Client: What is the tyrosine on a loop in the target's site?

Consultant: It is an aromatic side chain that offers both packing and hydrogen bonding. The target is a sugar ABC transporter ATP-binding protein from Alphaproteobacteria. All structures and binding outcomes here come from computation, not measurement.

Client: The target sequence is: MASVTLSGVNKWYAGVVHAVQDISFRIEDGEFFGLLGPSGSGKTSVLRMLAGLERPTSGTIAFDDVPVQARSPQERNVAMVFEQNALYPHMTARQNISYPLKIRGLSKGEIETKVADVANMLNIAHLIDRRASQMSGGQQQRVAIARALVRRPNLLCLDEPIAHLDTLLRARLRGELKRLQRSLGTTSVIVTHDPIEAMTMTDRIALMRDGVMQQIGTADEIYNRPVNAFVAQFFGLHSMNVFTVSDVRDTPEFSGQCGGQKVLLPDCVKPHVQADRRIAIGARPSGVSVHKQGQAPRGADMLSLSGRVYVAEQLGDSILVTVQAGETTIQAMTPPSQVFGIDEPVDITIRENALYVFDGDQRTLRFASGQPLPGADRIASFG

The starting 63-residue minibinder is: MILERLEKYMKLFEEVKGDDEKKKEFKKDFEKFVDESKFSFENSDKDGYIAYYFASEILDFLR

Computed backbone of the complex, before any changes:
């Protein structure tokens, strides 16, 4: 297995579409790395360039610090699992897994040994003689991965490998795929548009938008220290609330206007008020509390806003409450014991330890955990 | 049908993989089929997806 390095990688299509814009990053040997982003982010183009299916327009790709961007896919020894598992329906699992070895002319004995080994690794030996129609989507996924691994690739590339499955099966398979990659130690890259897949399966994530790398880090780093509002809103189970407080003033008290009302502001955000007397506030739904009108606690360490319940959505262990305050909507994750009805007047509160602040270009100025650490990483290529 | 064409190419590949001149002729015709299967794959045709995967393995070997 190999480490992977991209340096100054660009991709243009038809000379006019700059699909991947000057990206640089490293994947460590044995790492499970995620490429995350919306449609058109460039993540699939990056994966295809790693696999040798596309050539970079400029920049370098290296395996174990050896440039490979001019090498064929065969020379790179990269294997792919596509969005569709692509099992041949007339072949058994054995026959599907054997295929890459058969076309390379290995002996029957060698093929039998290698297929048995990978089938045992993937815990599919008991279904080796089944056809695709006789296997679950998860079993088919394991067979497709076994087929890819039987060549012993330097890098395993997974192109949305579970996107076609139902919600319950996808949840189960995320854990299984993570465990499998840990067991095999194969350097792996997964492309996904689903933040939950990236968070739950991978060691580190590169979040992309419109061909540009936004942030690279662990799930914890990206979730708690998003570099901008896009990352903050994209990454997580629910999007971060981001809203503007305008006409900010310091006297007679530190306050501004939001949702057609005066809003008192915690002193911790004072250094971040913009020259136009605006401040962009962020808070994750889990950091927002909802109270019956008039029952909100008072404190200098919190922001409060009055509104009405637009909807309350039962999620089992919690309730997602959407509050309308003028033109502004704010979502809060509440305990199931707190019941609110549609149109009910409420107050929301956000304590200072749950507040994020963004500048006019949506860059993060303050994390809920406090100031950025010295040398906190922002990816310079996002310029 | 694209899978029937794939089966014919898979069979022909087995016949020619030991002959450098025949591999050259096979590769020329086969690359067109790979492009066709890639197009079907990009349009979410399941049979195109299967054909593209298997054809790509053969093409990787020929490179």
């Amino acid at each position: 297995m190999a480490s992977v390095t991209l340096s100054g990688v660009n991709k243009w299509y038809a000379g006019v579409v700059h699909a991947v814009q000057d990206i640089s990053f490293r994947i460590e040997d044995g790492e499970f790395f995620g490429l995350l982003g919306p449609s058109g982010s460039g993540k699939t183009s990056v994966l295809r360039m790693l696999a040798g299916l596309e050539r970079p327009t400029s920049g370098t790709i290296a395996f174990d610090d050896v440039p490979v961007q001019a090498r064929s896919p065969q020379e790179r020894n990269v294997a792919m699992v596509f969005e569709q598992n692509a099992l041949y329906p007339h072949m058994t699992a054995r026959q599907n897994i054997s295929y890459p070895l058969k076309i390379r002319g290995l002996s029957k004995g060698e093929i039998e040994t290698k297929v048995a080994d990978v089938a045992n690794m993937l815990n599919i030996a008991h279904l080796i003689d089944r056809r695709a129609s006789q296997m679950s989507g998860g079993q088919q996924q394991r067979v497709a991965i076994a087929r890819a691994l039987v060549r012993r690739p330097n890098l395993l590339c997974l192109d949305e490998p579970i996107a076609h499955l139902d919600t319950l099966l996808r949840a189960r398979l995320r854990g299984e795929l993570k465990r499998l990659q840990r067991s095999l130690g194969t350097t792996s890259v997964i492309v996904t548009h689903d933040p939950i897949e990236a968070m739950t399966m991978t060691d580190r994530i590169a979040l992309m938008r419109d061909g540009v790398m936004q942030q690279i880090g662990t799930a914890d780093e990206i979730y708690n220290r998003p570099v901008n509002a896009f990352v903050a809103q994209f990454f997580g189970l629910h999007s971060m609330n981001v809203f503007t407080v305008s006409d900010v003033r310091d006297t007679p008290e530190f306050s501004g206007q939001c949702g057609g009302q005066k809003v008192l502001l915690p002193d911790c955000v004072k250094p971040h008020v913009q020259a136009d007397r605006r401040i962009a506030i962020g808070a994750r739904p889990s950091g927002v509390s909802v109270h019956k009108q008039g029952q909100a606690p008072r404190g200098a360490d919190m922001l409060s806003l009055s509104g009405r319940v637009y909807v309350a959505e039962q999620l089992g262990d919690s309730i997602l409450v959407t509050v309308q305050a003028g033109e502004t909507t704010i979502q809060a994750m509440t305990p199931p014991s707190q019941v609110f009805g549609i149109d009910e007047p409420v107050d929301i509160t956000i304590r200072e330890n749950a507040l994020y602040v963004f500048d006019g270009d949506q860059r993060t100025l303050r994390f809920a955990s406090g100031q950025p650490l010295p040398g906190a990483d922002r990816i310079a290529s996002f310029g | 049908m694209i899978l029937e064409r794939l089966e014919k190419y898979m069979k022909l590949f087995e016949e020619v993989k030991g002959d450098d001149e025949k591999k050259k002729e096979f590769k020329k015709d086969f690359e067109k089929f790979v492009d066709e299967s890639k197009f079907s794959f990009e349009n979410s045709d399941k049979d195109g997806y299967i054909a593209y995967y298997f054809a790509s393995e053969i093409l990787d070997f020929l490179r």

The template means the best design so far. In the first trial, would M to E at position 10 and F to H at position 54 be expected to raise or lower binding? M10 packs on target Y99, and F54 on target Y88, M91 and Y99.

Consultant: Lower it, most likely. No reliable pose emerges. Both substitutions bring polar groups to a hydrophobic patch, a probable mismatch.

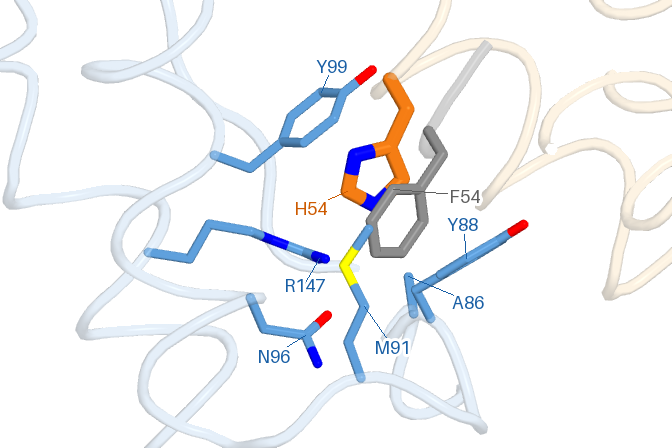
F to H at position 54 near target Y88, M91 and Y99, with the old side chain gray, the new orange and target residues blue. In every panel, a dashed line is a polar contact in that particular model; the discussion ignores those that don't recur across predictions.

Client: I'm curious whether F to M at position 41 and Y to V at position 53 are predicted to hold the target more firmly. F41 touches target F82; Y53 packs against and hydrogen-bonds to target R147.

Consultant: Yes, more firmly, by prediction, so this becomes the template. M41 retains target F82, V53 trades R147 for F82 and A86, and binder L3 reaches target P89. Smaller nonpolar side chains may fit better here.

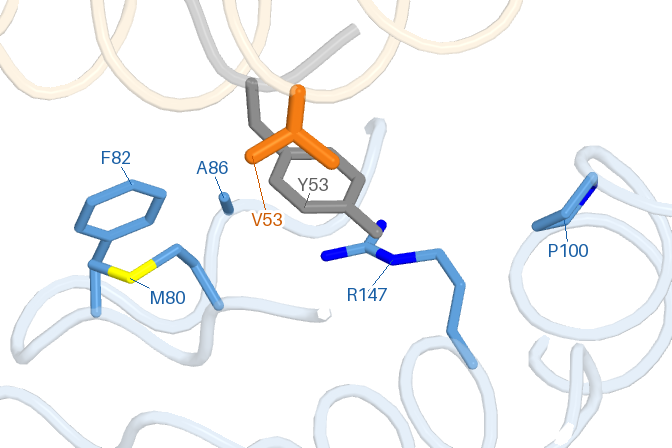
Y to V at position 53, with target F82, A86 and R147.

Client: What are I to W at position 50 and Y to N at position 52 likely to do? I50 rests on target A86, L87 and Y88, and Y52 on target L53 and F82.

Consultant: Likely diminish predicted binding greatly, with no dependable pose. Tryptophan may crowd the loop, while asparagine gives up aromatic packing.

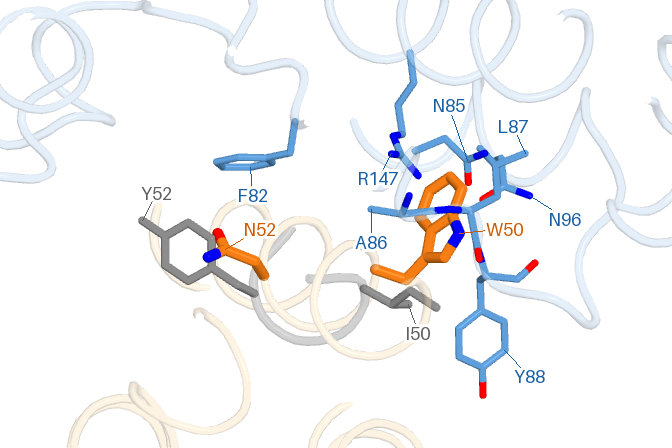
I to W at position 50 and Y to N at position 52, overlaid on the earlier pose, with target F82, A86 and Y88.

Client: Would Y to R at position 52 and F to I at position 61 be expected to raise or lower binding? Y52 touches target L53 and F82; F61 touches target I103 and R104.

Consultant: Lower it, most likely. The placement becomes uncertain, perhaps because two packing rings disappear together.

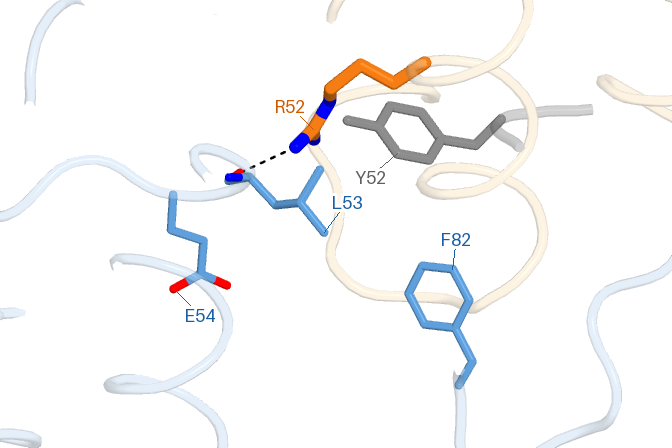
Y to R at position 52, with target L53, E54 and F82.

Client: Is the modelled grip firmer with M to V at position 41 and Y to Q at position 49? Both old residues contact target F82, and Y49 also meets target Q84.

Consultant: No, it is predicted to be looser. V41 touches target L53 and F82, but Q49 keeps only F82. Contacts elsewhere shift both ways, leaving the cause unclear.

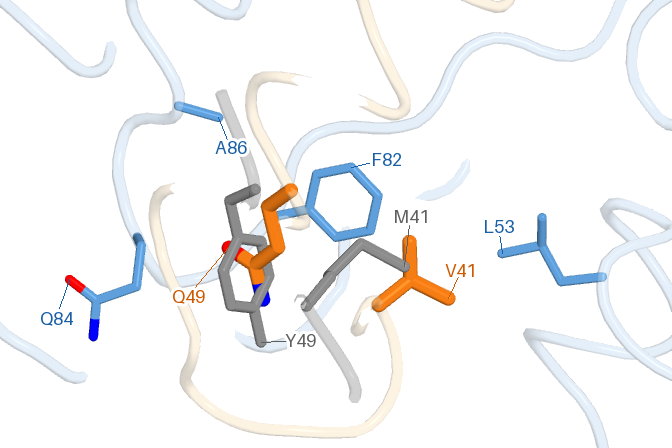
M to V at position 41 and Y to Q at position 49, with target L53, F82 and Q84.

Client: What about L to Y at position 3 and M to A at position 41? L3 lies against target P89, and M41 against target F82.

Consultant: They are expected to diminish binding. Y3 adds target Y88, but A41 has no lasting contact, probably being too short to reach F82.

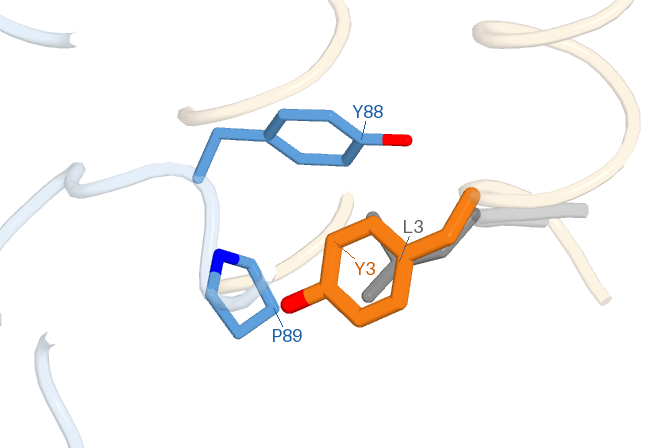
L to Y at position 3, with target Y88 and P89.

Client: Would E to I at position 42 and Y to E at position 52 be predicted to raise or lower binding? E42 pairs with target R48, close to the like-charged target E54; Y52 covers target L53 and F82.

Consultant: Lower it sharply, most likely. No pose is convincing. Losing a salt bridge and putting charge on a nonpolar patch could both contribute.

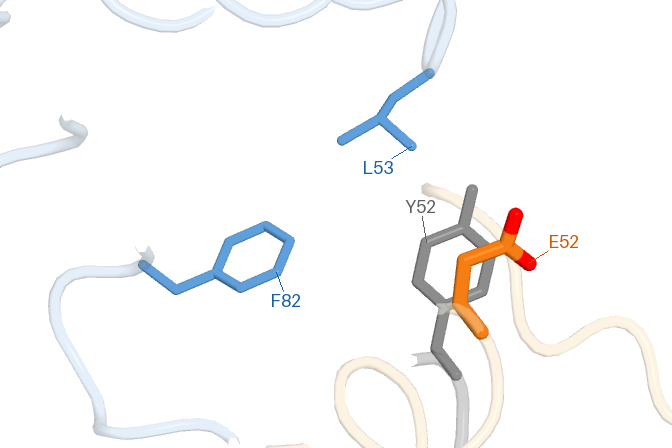
Y to E at position 52, with target L53 and F82.

Client: Do K to R at position 17 and D to E at position 35 make the computed binding firmer? Neither old residue makes steady contact.

Consultant: Yes, the prediction is firmer, and both carry forward. R17 hydrogen-bonds to the backbone of target I103, and binder F54 gains a backbone hydrogen bond to target Y99. E35 stays out of contact, so arginine's reach is a plausible, untested explanation.

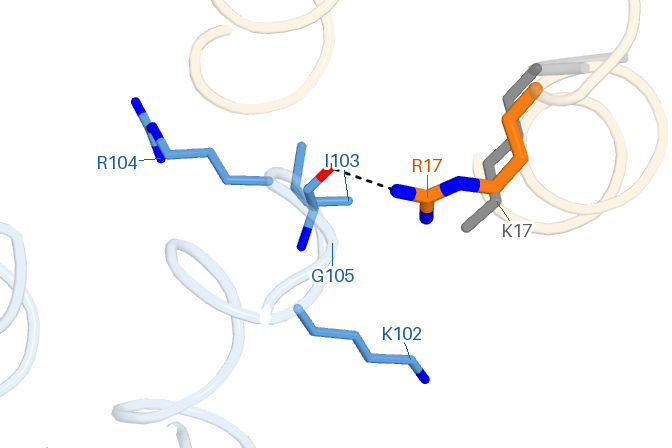
K to R at position 17, with target K102, I103 and R104.

Client: What might E to K at position 14, E to L at position 42 and Y to N at position 52 do? E14 grazes target I103, E42 sits near target E54, and Y52 packs on target L53.

Consultant: Likely diminish modelled binding severely, leaving no trustworthy pose. Any relief from charge repulsion seems outweighed, possibly by losing the tyrosine.

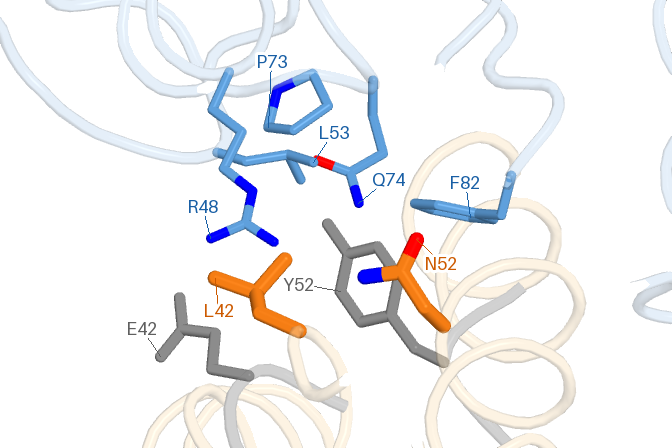
E to L at position 42 and Y to N at position 52, with target R48, L53 and F82.

Client: Would I to R at position 50 and F to W at position 54 be expected to raise or lower binding? I50 contacts target A86, L87 and Y88; F54 contacts target Y88, M91 and Y99.

Consultant: Lower it greatly, most likely. The pose is unresolved, suggesting little room for added bulk or charge beside target Y88.

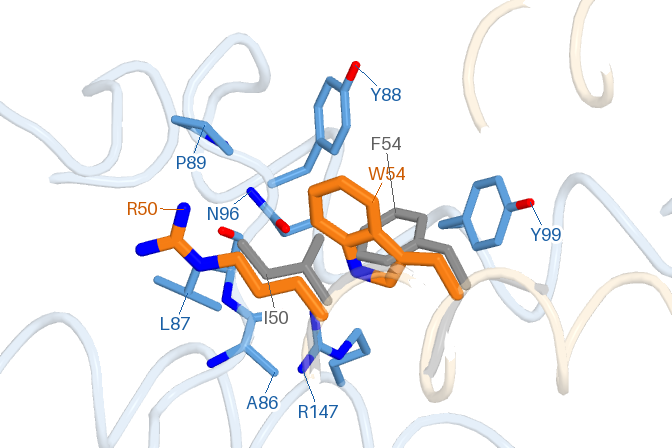
I to R at position 50 and F to W at position 54, overlaid on the earlier pose, with target A86, Y88 and Y99.

Client: I wonder whether K to L at position 27 and S to L at position 56 tighten predicted binding. K27 has no stable contact; S56 hydrogen-bonds to target Q74.

Consultant: Yes, as modelled, giving a new template. L27 stays off the interface, while L56 packs on target L53, probably extending the hydrophobic contact. Binder K38 also gains a salt bridge to target E54, and binder F61 a backbone hydrogen bond to target Q74.

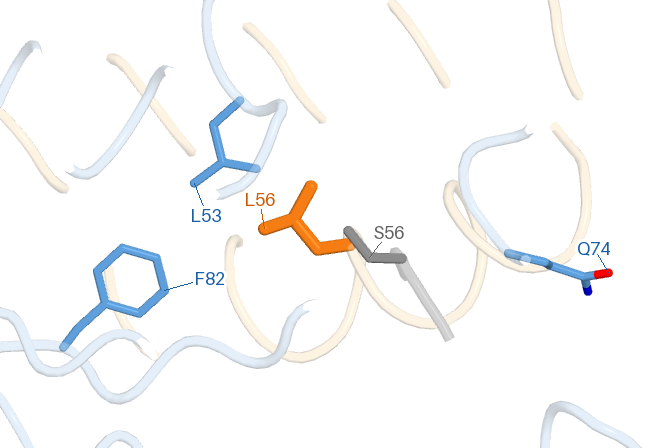
S to L at position 56, with target L53, Q74 and F82.

Client: What are I to E at position 50 and Y to I at position 52 likely to do? I50 sits on target A86, L87 and Y88, and Y52 on target F82.

Consultant: Likely diminish computed binding greatly, without a credible pose. Burying glutamate is probably costly, and isoleucine may not replace a ring.

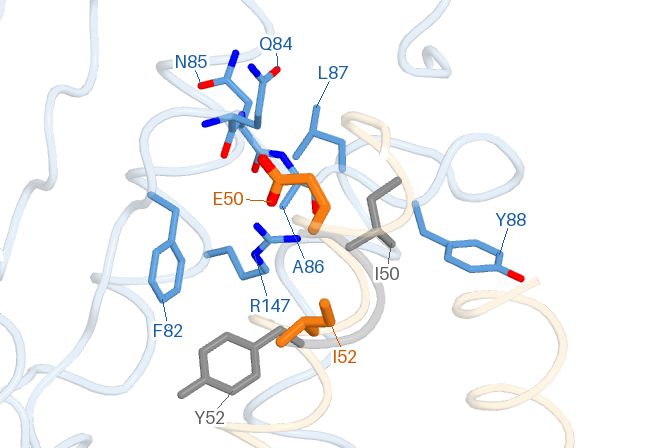
I to E at position 50 and Y to I at position 52, overlaid on the earlier pose, with target F82, A86 and Y88.

Client: Would L to V at position 6, K to H at position 38 and I to G at position 58 be predicted to raise or lower binding? The old residues meet target Y88, E54 and I103, respectively.

Consultant: Lower it, most likely. V6 and H38 lose contact, G58 only brushes target I103, and binder E7 releases target Y88. The gains elsewhere apparently cannot offset the lost packing and salt bridge.

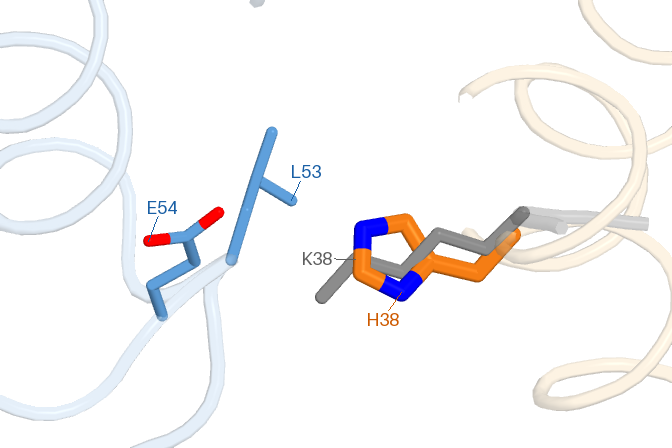
K to H at position 38, with target L53 and E54.

Client: Is modelled binding firmer with L to I at position 6 and E to W at position 57? L6 touches target Y88; E57 packs on target Y99 and P100 and forms salt bridges with target R104 and R151.

Consultant: No, it is predicted to be far weaker. I6 hardly reaches Y88. W57 keeps the packing and adds target R147, but forfeits both salt bridges, probably the main cost.

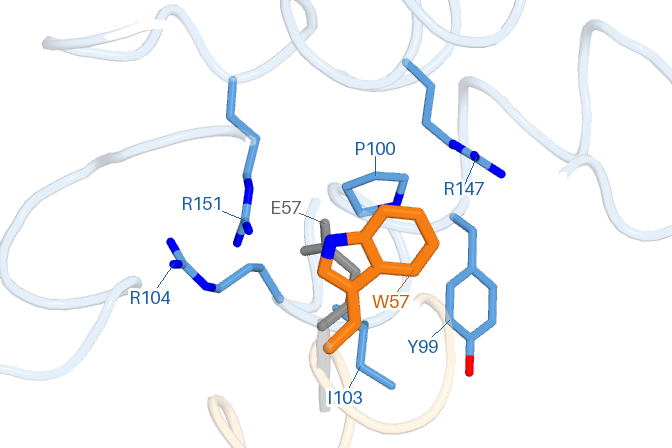
E to W at position 57, with target Y99, R104, R147 and R151.

Client: What should S to A at position 37, K to M at position 46 and F to Y at position 61 do? Of these, only F61 engages the target, packing on I103 and R104 and hydrogen-bonding through backbone to Q74.

Consultant: Likely enhance predicted binding, and all three join the template. Y61 preserves those contacts, A37 makes none, and M46 adds packing on target Q84, which may explain the gain.

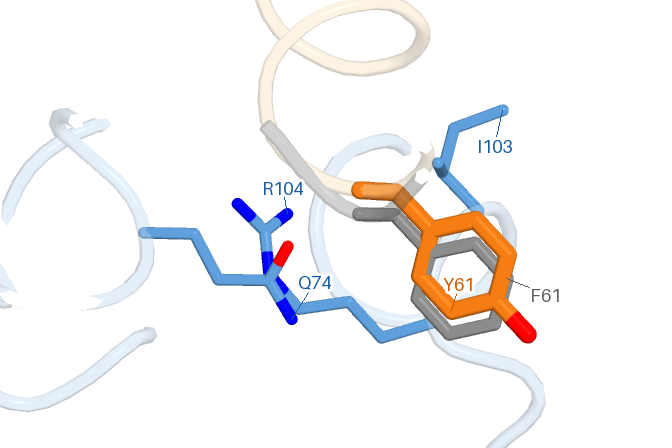
F to Y at position 61, with target Q74, I103 and R104.

Client: Would E to A at position 42 and Y to W at position 61 be expected to raise or lower binding? E42 pairs with target R48; Y61 contacts target Q74, I103 and R104.

Consultant: Lower it considerably, most likely. A42 loses the salt bridge, and W61 keeps its packing but drops the hydrogen bond to Q74. Either loss could matter.

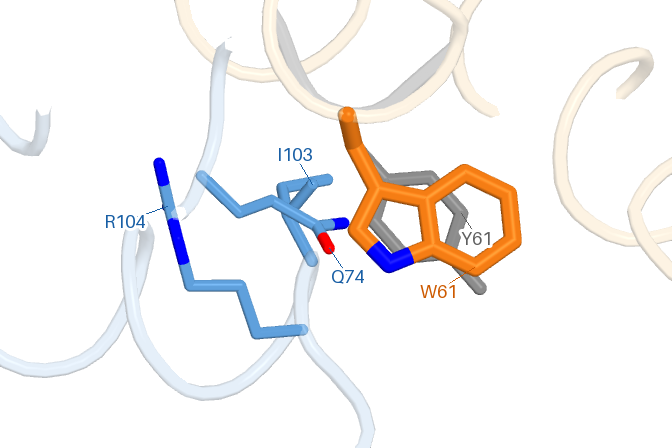
Y to W at position 61, with target Q74, I103 and R104.

Client: Which design is best overall?

Consultant: The template from trial 15, predicted to bind far better than the start: MILERLEKYMKLFEEVRGDDEKKKEFLKDFEKFVEEAKFSMENSDMDGYIAYVFALEILDYLR

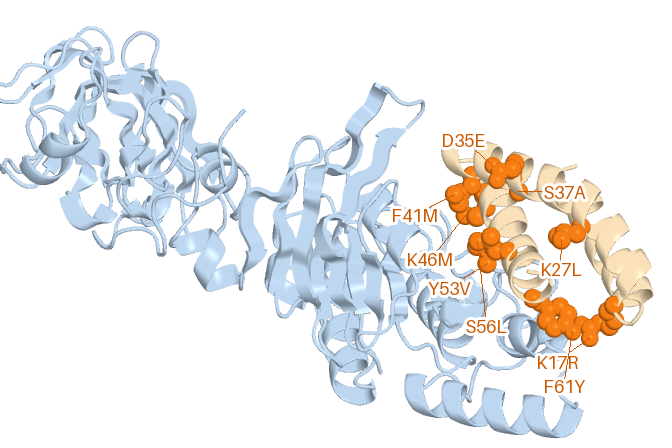
The final complex, with the target pale blue, the binder pale orange and side chains that differ from the start as orange spheres.

Client: What does this target want from a binder?

Consultant: The predictions favor hydrophobic packing supported by salt bridges, though every trial combines substitutions, so individual roles are inferred. Binder L6, M10, I50 and F54 cover the region around target Y88 and Y99. Binder M41, Y49, Y52, V53 and L56 surround target F82, and I58 and Y61 meet target I103.

Among charged residues, they favor binder E57 against target R104 and R151, E42 against target R48, K38 against target E54, and R17 near the backbone of target I103. They argue against charge or extra bulk at binder position 50, replacing the rings at 52 or 54, shortening M41, and giving up the acids at 42 or 57.